# Minibinder design against a Leptospirillum copper-binding protein

The target was a copper-binding protein from Leptospirillum, or possibly one domain of it: MAGVLGMVLSGTLALADDMGGGMGDMNGMSNMSSGMGSSSSSPAVGHGKGVVKSLDTKAGTVTITHGPIKEFGWKGMTMAFSVKHRSFLSSLKKGEQVQFDVIQDNNGPVITKIEERP

The starting design was an 83-residue minibinder: SEREAAEIIINAAREAIKEGSEEAFMRVMNKIKQLFPIPPPPYYVALFEYNKLKAEGKLSKKTIKEILEKLIQDFKEYFASSQ

In silico complex, binder last:
Amino acid sequence: MAGVLGMVLSGTLALADDMGGGMGDMNGMSNMSSGMGSSSSSPAVGHGKGVVKSLDTKAGTVTITHGPIKEFGWKGMTMAFSVKHRSFLSSLKKGEQVQFDVIQDNNGPVITKIEERP
Amino acid sequence: SEREAAEIIINAAREAIKEGSEEAFMRVMNKIKQLFPIPPPPYYVALFEYNKLKAEGKLSKKTIKEILEKLIQDFKEYFASSQ
């Protein structure tokens, strides 16, 4: 019967913190470095560089031929990235060399910062 | 090894082409996520094209096959430079 497209509830957010961990001083703040219960799982931010190949303002994406993004274990490739804010696209031009920050979201990689490379 | 994982995906994609369904495509995509903690770029190239065609109402057995064929080629090229 019906597949559910909008059912993607991906709790990619702050998982280990159900807030319930509010113990006193001991672990109320960042004292976790021994592995378990650790919320050391901050989302990895990838750092990429590349050349803008095209922009799609309707889709809110930019296609970049990028080099390696070591935080993700990626080699270079040409691919489209969503942008966190559509306003990023208005300051970019095809052929421009850029550097960018990207995170892995439930729907794929999202550029959270992008600027022309000096 | 990544080469072994890539071969598993390539074989799974060849089988999915025979079926040509959205379900077969999603099985391949889920298998990639199972074998690669962070999916490699060819995964996102395929996923983007799939979602674009779906939004345009253009998914069909033919277009799903074309996405999977490109996924196979991209996996071969992407992992061919590793030993």
């Amino acid at each position: 019967m019906a597949g559910v497209l909008g059912m993607v509830l991906s709790g990619t957010l702050a998982l280990a913190d159900d807030m319930g961990g509010g113990m006193g001083d001991m672990n109320g703040m960042s004292n976790m470095s021994s592995g378990m219960g650790s919320s050391s799982s901050s989302p990895a931010v990838g750092h990429g560089k590349g050349v803008v190949k095209s922009l799609d303002t309707k889709a809110g994406t930019v296609t970049i031929t990028h080099g390696p993004i070591k935080e993700f274990g990626w080699k270079g490739m040409t691919m489209a990235f969503s942008v966190k804010h559509r306003s990023f696209l208005s300051s970019l031009k095809k052929g421009e060399q850029v550097q960018f920050d990207v995170i892995q979201d439930n729907n794929g990689p999202v550029i959270t910062k992008i600027e022309e490379r000096p | 090894s990544e080469r072994e994982a890539a071969e598993i995906i390539i074989n799974a994609a060849r089988e999915a082409i025979k079926e040509g369904s959205e379900e077969a495509f999603m099985r391949v995509m889920n298998k990639i996520k199972q074998l690669f903690p962070i999916p490699p770029p060819p995964y996102y190239v395929a996923l983007f094209e799939y979602n674009k065609l779906k939004a345009e109402g253009k998914l069909s057995k033919k277009t799903i096959k074309e996405i999977l064929e490109k996924l196979i080629q991209d996996f071969k090229e992407y992992f061919a430079s590793s030993q």

The site centred on target W74, K75, M77 and M79, with F72, A80, Q104, G108 and P109 around them. The binder met this largely nonpolar surface with helix 3, the preceding loop, helix 4 and its tail. Every structure and binding outcome here was computed, not measured. All mutations are in the binder, and each variant was built on and compared with the current lead, the best design up to that point.

## Helix 3 and its surroundings

The first variant was K33R+P41A+Y44M. Binder K33 had no steady contact, and P41 lay against target W74, M77 and M79. Y44 touched target W74, M79, G108 and P109 and hydrogen-bonded to Q104. The combination likely favored complex formation, and it became the current lead.

The pose shifted, leaving A41 on target W74 alone and M44 on W74, Q104, G108 and P109. Binder L47 reached target N106 and N107, and F48 reached T61, while the I38 contact with target Q104 and the S82 hydrogen bond to target K75 disappeared. A smaller residue at 41 and a flexible one at 44 may together have let helix 3 settle against more of the site.

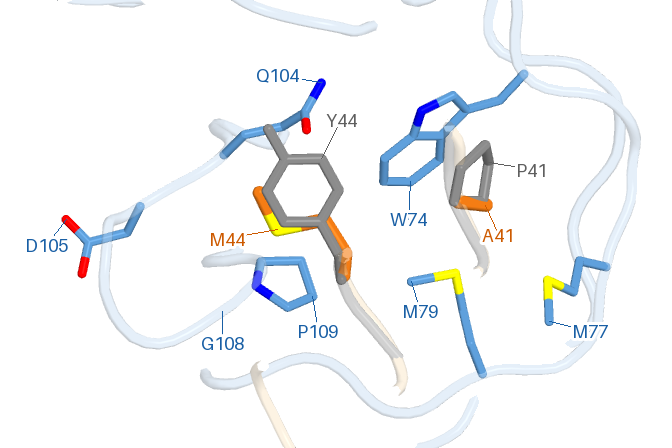
Y44M and P41A near target W74, M77, M79 and Q104, with old side chains gray, new ones orange and target residues blue. These views use one predicted model apiece and draw its polar contacts as dashes; the description keeps to bonds found in a majority of the models.

P37N+A41F changed a loop proline with no steady contact and the alanine resting on target W74. Grafting the pair onto the current lead greatly loosened its predicted grip. No reliable pose emerged. Phenylalanine may have been too large beside W74, though losing the proline could also have mattered.

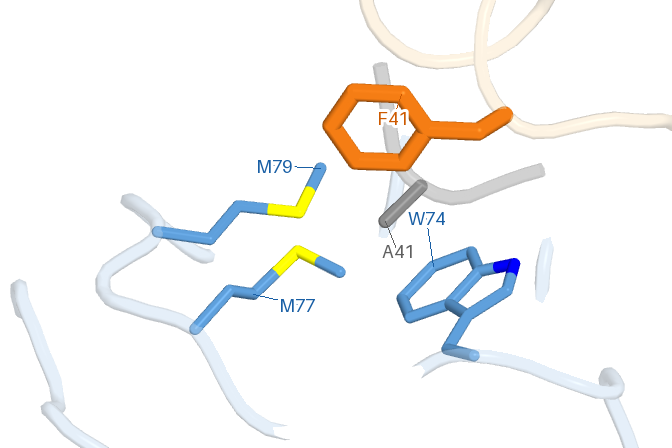
A41F with target W74, M77 and M79.

K54R+A55K altered two helix 3 residues that made no lasting contact. In terms of predicted binding, this was an improvement over the current lead, and both mutations were kept. Neither new side chain engaged the target, so the contacts did not explain the gain.

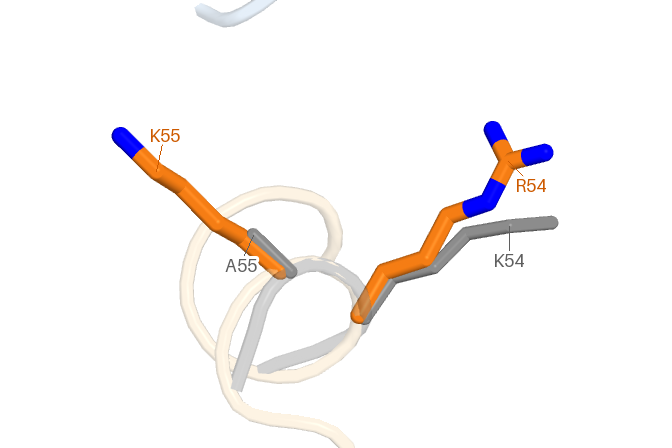
K54R and A55K, with no target residue near enough to draw.

M26E+A41S+L47F involved binder M26, which had no steady contact, A41 on target W74, and L47 on target N106, N107 and G108. The expected hold became much looser, with no dependable pose. Added polarity beside W74, a rigid ring against the loop or a new charge in helix 2 could each have been responsible.

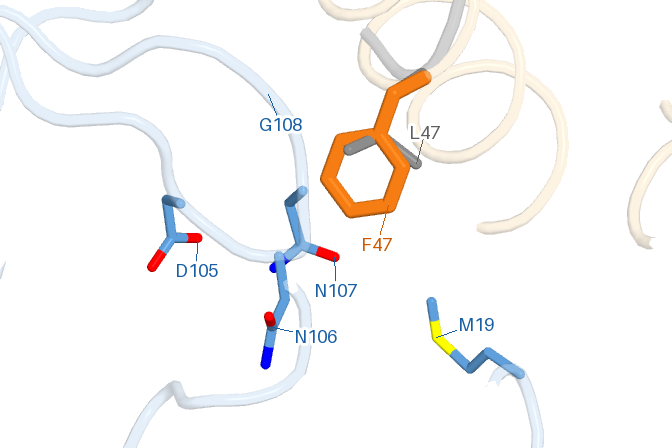
L47F with target N106, N107 and G108.

## The contacts around target F72, W74 and K75

In R33A+I38M+A41G, the original R33 made no stable contact, I38 leaned on target F72, and A41 on W74. Carrying these mutations, the binder was predicted to attach far less firmly. M38 still met target F72, but A33 only grazed M19, and G41 only grazed W74, M77 and M79. Binder V45 lost target M77, and L47 lost G108. Glycine plausibly removed useful packing and made the start of helix 3 less stable.

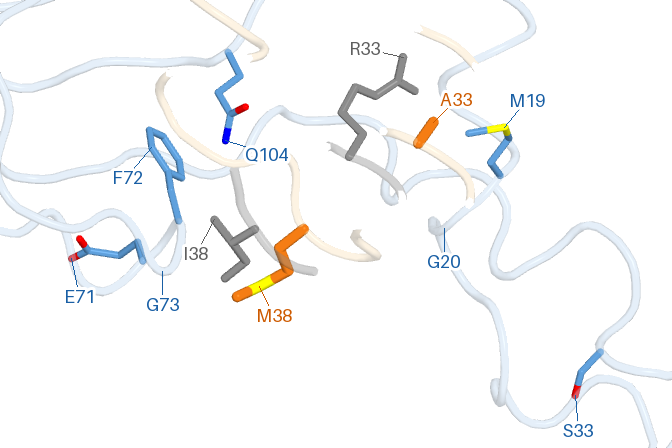
I38M and R33A with target M19, E71, F72 and G73.

R33I+L47F+Y78M changed the noncontacting R33, L47 on the target's N106–G108 loop, and Y78. That tyrosine lay against target K75 and M77 and hydrogen-bonded to K75 through both backbone and side chain. The set likely disfavored complex formation strongly, and no credible pose was found. Methionine lacks tyrosine's ring and hydroxyl, but L47F had already appeared in a variant without a clear pose, so the cause stayed uncertain.

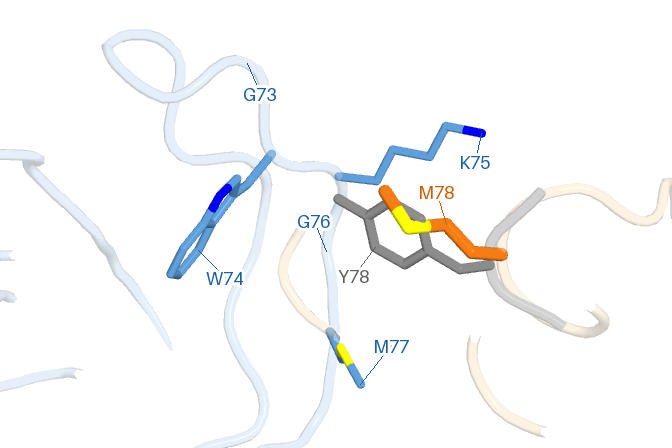
Y78M with target W74, K75 and M77.

## The helix 3 face

M44I+F48W replaced the methionine spanning target W74, Q104, G108 and P109 and the phenylalanine on T61, A80 and P109. Adding both to the current lead sharply weakened its modelled grip. In a shifted pose, I44 reached only target W74, and W48 lost T61. Binder I38, V45 and L47 also lost contacts, although E2 gained a salt bridge to target K75. The shorter, branched isoleucine and the larger tryptophan probably fitted this face poorly as a pair.

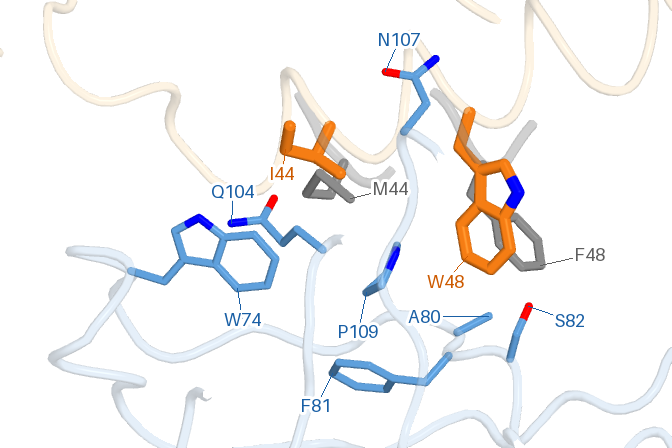
F48W and M44I with target W74, A80, Q104 and P109.

R33E+F48M+F79Y changed R33, still without a partner, F48 on target T61, A80 and P109, and F79, which brushed target K75. For predicted binding, it was a step backward. M48 kept its predecessor's partners and added target F81 and S82, and binder P39 reached target Q104. However, Y79 made no steady contact, and V45 lost target M77. Wider contact at 48 did not ensure a gain, perhaps because a flexible chain anchors less well than a ring, or because the charge reversal at 33 was costly.

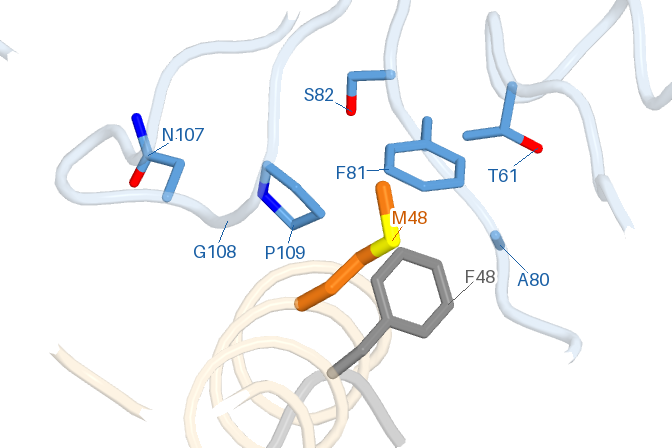
F48M with target T61, A80, F81, S82 and P109.

N30Q+A41P+M44Y paired a mutation at a noncontacting position with a return to the starting residues at 41 and 44, where alanine and methionine both touched target W74. The computed hold was far looser. The pose moved, and P41 and Y44 recovered their original contacts, including the hydrogen bond to target Q104. Meanwhile, V45 lost target M77, and L47 lost N107 and G108. This supported the inference that A41 and M44 together helped neighbouring residues seat.

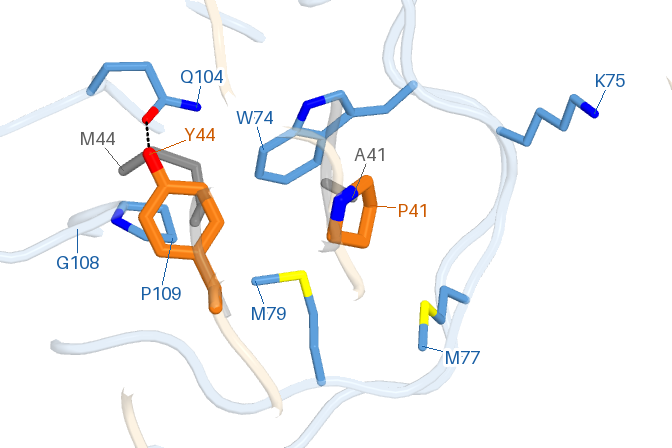
M44Y and A41P with target W74, M77, M79 and Q104.

A41V+Y43H+V45I acted on A41 at target W74, the noncontacting Y43, and V45 on target M77 and M79. With these, the binder was expected to attach much less firmly. V41 touched target W74 and both methionines, but I45 only skimmed the methionines as the pose shifted. N51 lost its hydrogen bond to the target's N106 backbone, and Y78 lost M77, despite new contacts from P39 and F48. Extra bulk at 41 and 45 may have displaced the helix.

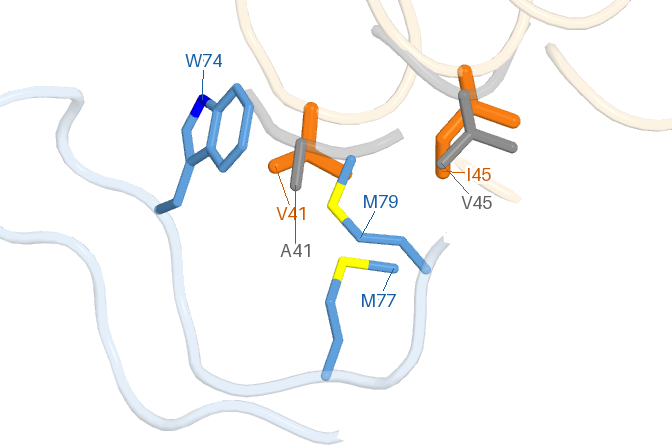
A41V and V45I with target W74, M77 and M79.

## The loops bordering the site

M44N+L47T put polar residues in place of the methionine between target W74 and P109 and the leucine on N106–G108. The pair likely disfavored complex formation by a wide margin. N44 hydrogen-bonded to target Q104 but lost G108, and T47 lost N106. In the altered pose, F48 left target P109, and N51 lost its bond to N106. The shorter side chains apparently gave up more packing than the new hydrogen bond repaid.

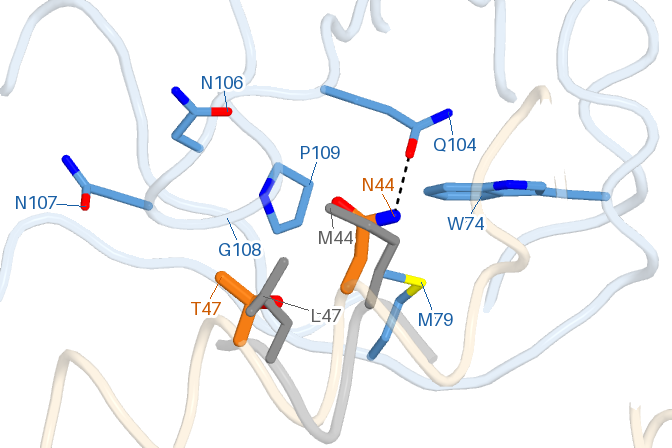
M44N and L47T with target W74, Q104, N106, N107 and G108.

I38L+P39E+Y43N changed I38 on target F72, P39, whose backbone hydrogen-bonded to target W74, and the noncontacting Y43. Grafted onto the current lead, they greatly loosened its predicted grip. Both loop contacts survived, but the pose shifted and L47 lost target N107 and G108. Proline's rigidity may have helped position helix 3, though no variant isolated it.

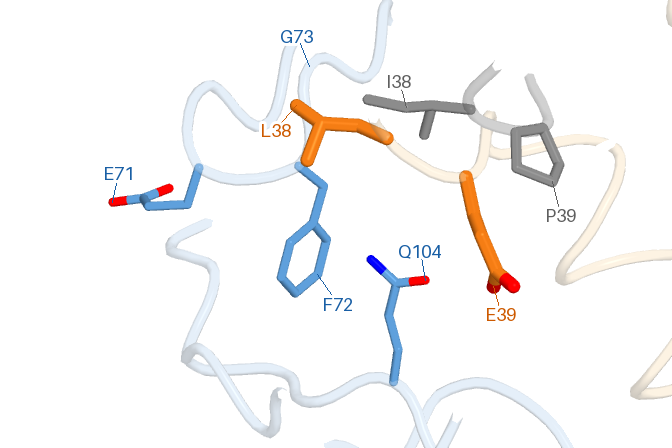
I38L and P39E with target E71, F72, G73 and Q104.

R33Q+Q34H+Y78W combined two noncontacting positions with the tyrosine on target K75 and M77. In terms of modelled binding, it fell behind the current lead. The pose moved, and W78 added packing on target W74 and kept its backbone hydrogen bond. The side-chain bond to the target's K75 backbone vanished, suggesting a role for the tyrosine hydroxyl, which methionine had also lacked.

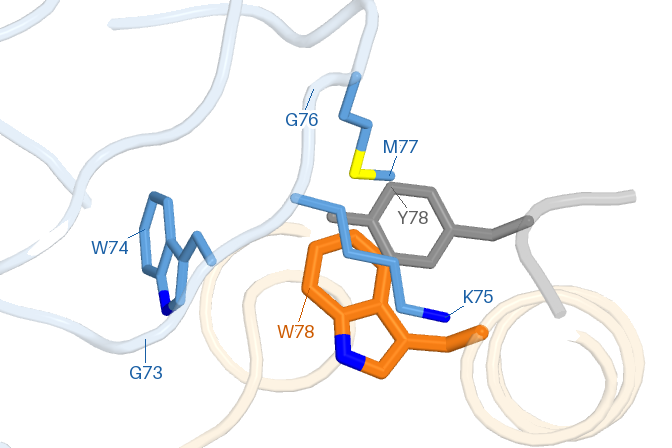
Y78W with target W74, K75 and M77.

## The W74 patch and the binder's periphery

A41P+M44Q+K65R replaced A41 and M44, both on target W74, and K65, which had no steady partner. The predicted hold was much looser. P41 added target M77 while V45 lost it, and Q44 hydrogen-bonded to target Q104 but lost G108. As with tyrosine and asparagine at 44, that bond came without a net benefit.

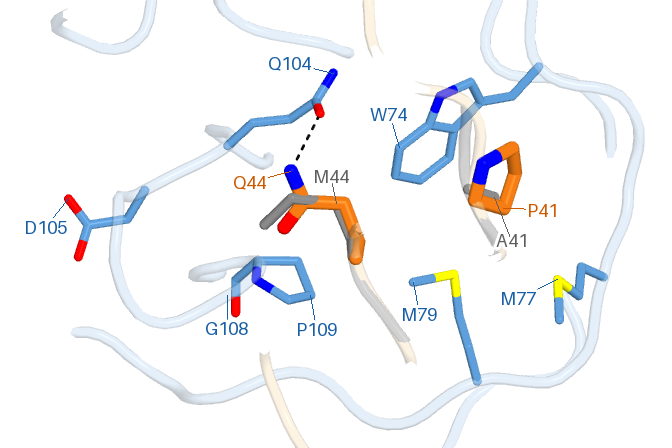
M44Q and A41P with target W74, M77, Q104 and G108.

R33H+A41L+N51H changed the noncontacting R33, A41 on target W74, and N51, which touched target N107 and hydrogen-bonded to the N106 backbone. So modified, the binder was predicted to attach far less firmly, and no trustworthy pose remained. Leucine may have crowded W74, or histidine may have disrupted the loop hydrogen bond.

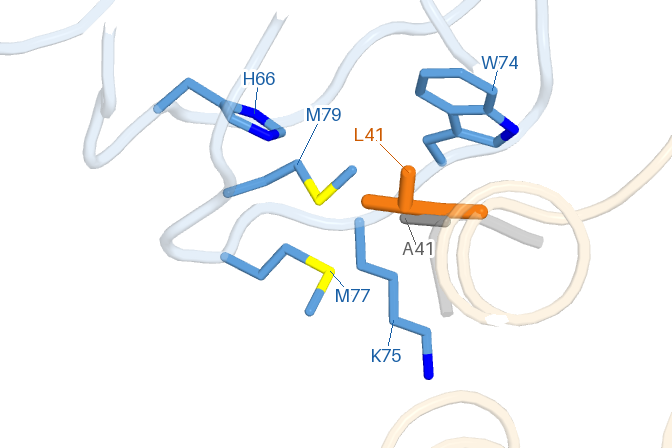
A41L with target W74, M77 and M79.

N30S+K76A+S81P altered three residues without steady target contacts in the current lead. Together they likely favored complex formation and were retained. None of the new residues made a steady contact either, leaving the gain unexplained.

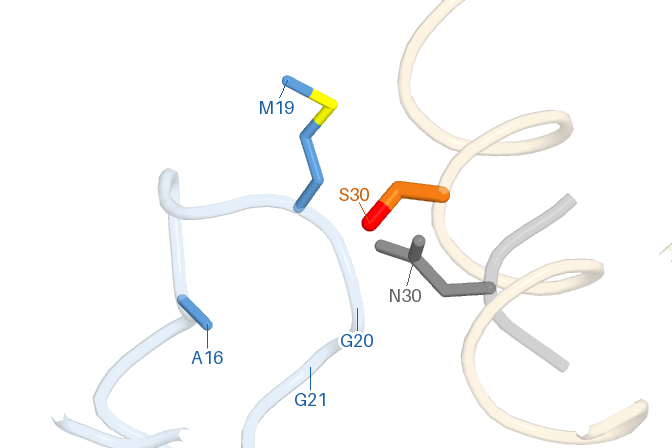
N30S with target A16, M19, G20 and G21.

## What the target wants from a binder

The best design carried N30S+K33R+P41A+Y44M+K54R+A55K+K76A+S81P and was predicted to bind far better than the start, with a confidently modelled interface: SEREAAEIIINAAREAIKEGSEEAFMRVMSKIRQLFPIPPAPYMVALFEYNKLRKEGKLSKKTIKEILEKLIQDFAEYFAPSQ

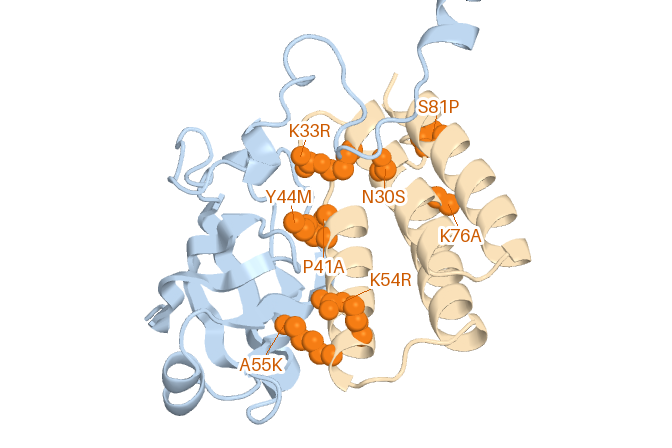
The final complex, with the target pale blue, the binder pale orange and side chains that differ from the start as orange spheres.

The predictions favored a closely fitted, mostly nonpolar helix 3. That meant a small alanine at 41 against target W74, a flexible methionine at 44 reaching from W74 to P109, and a compact valine at 45 on M77 and M79. A leucine at 47 lay along target N106–G108, and a phenylalanine at 48 covered T61, A80 and P109.

Around this core, binder I38 met target F72, and D74 lay against target M77. Hydrogen bonds ran from the P39 backbone to target W74, from Y78 to target K75, and from N51 to the target's loop backbone, at N107 in the final model.

The predictions argued against replacing A41, whether with something larger, more polar or smaller. They also discouraged trading M44 for a hydrogen bond to target Q104, putting a ring or a short polar residue at 47, and replacing F48 or Y78. Because every variant combined mutations, these preferences remain inferences.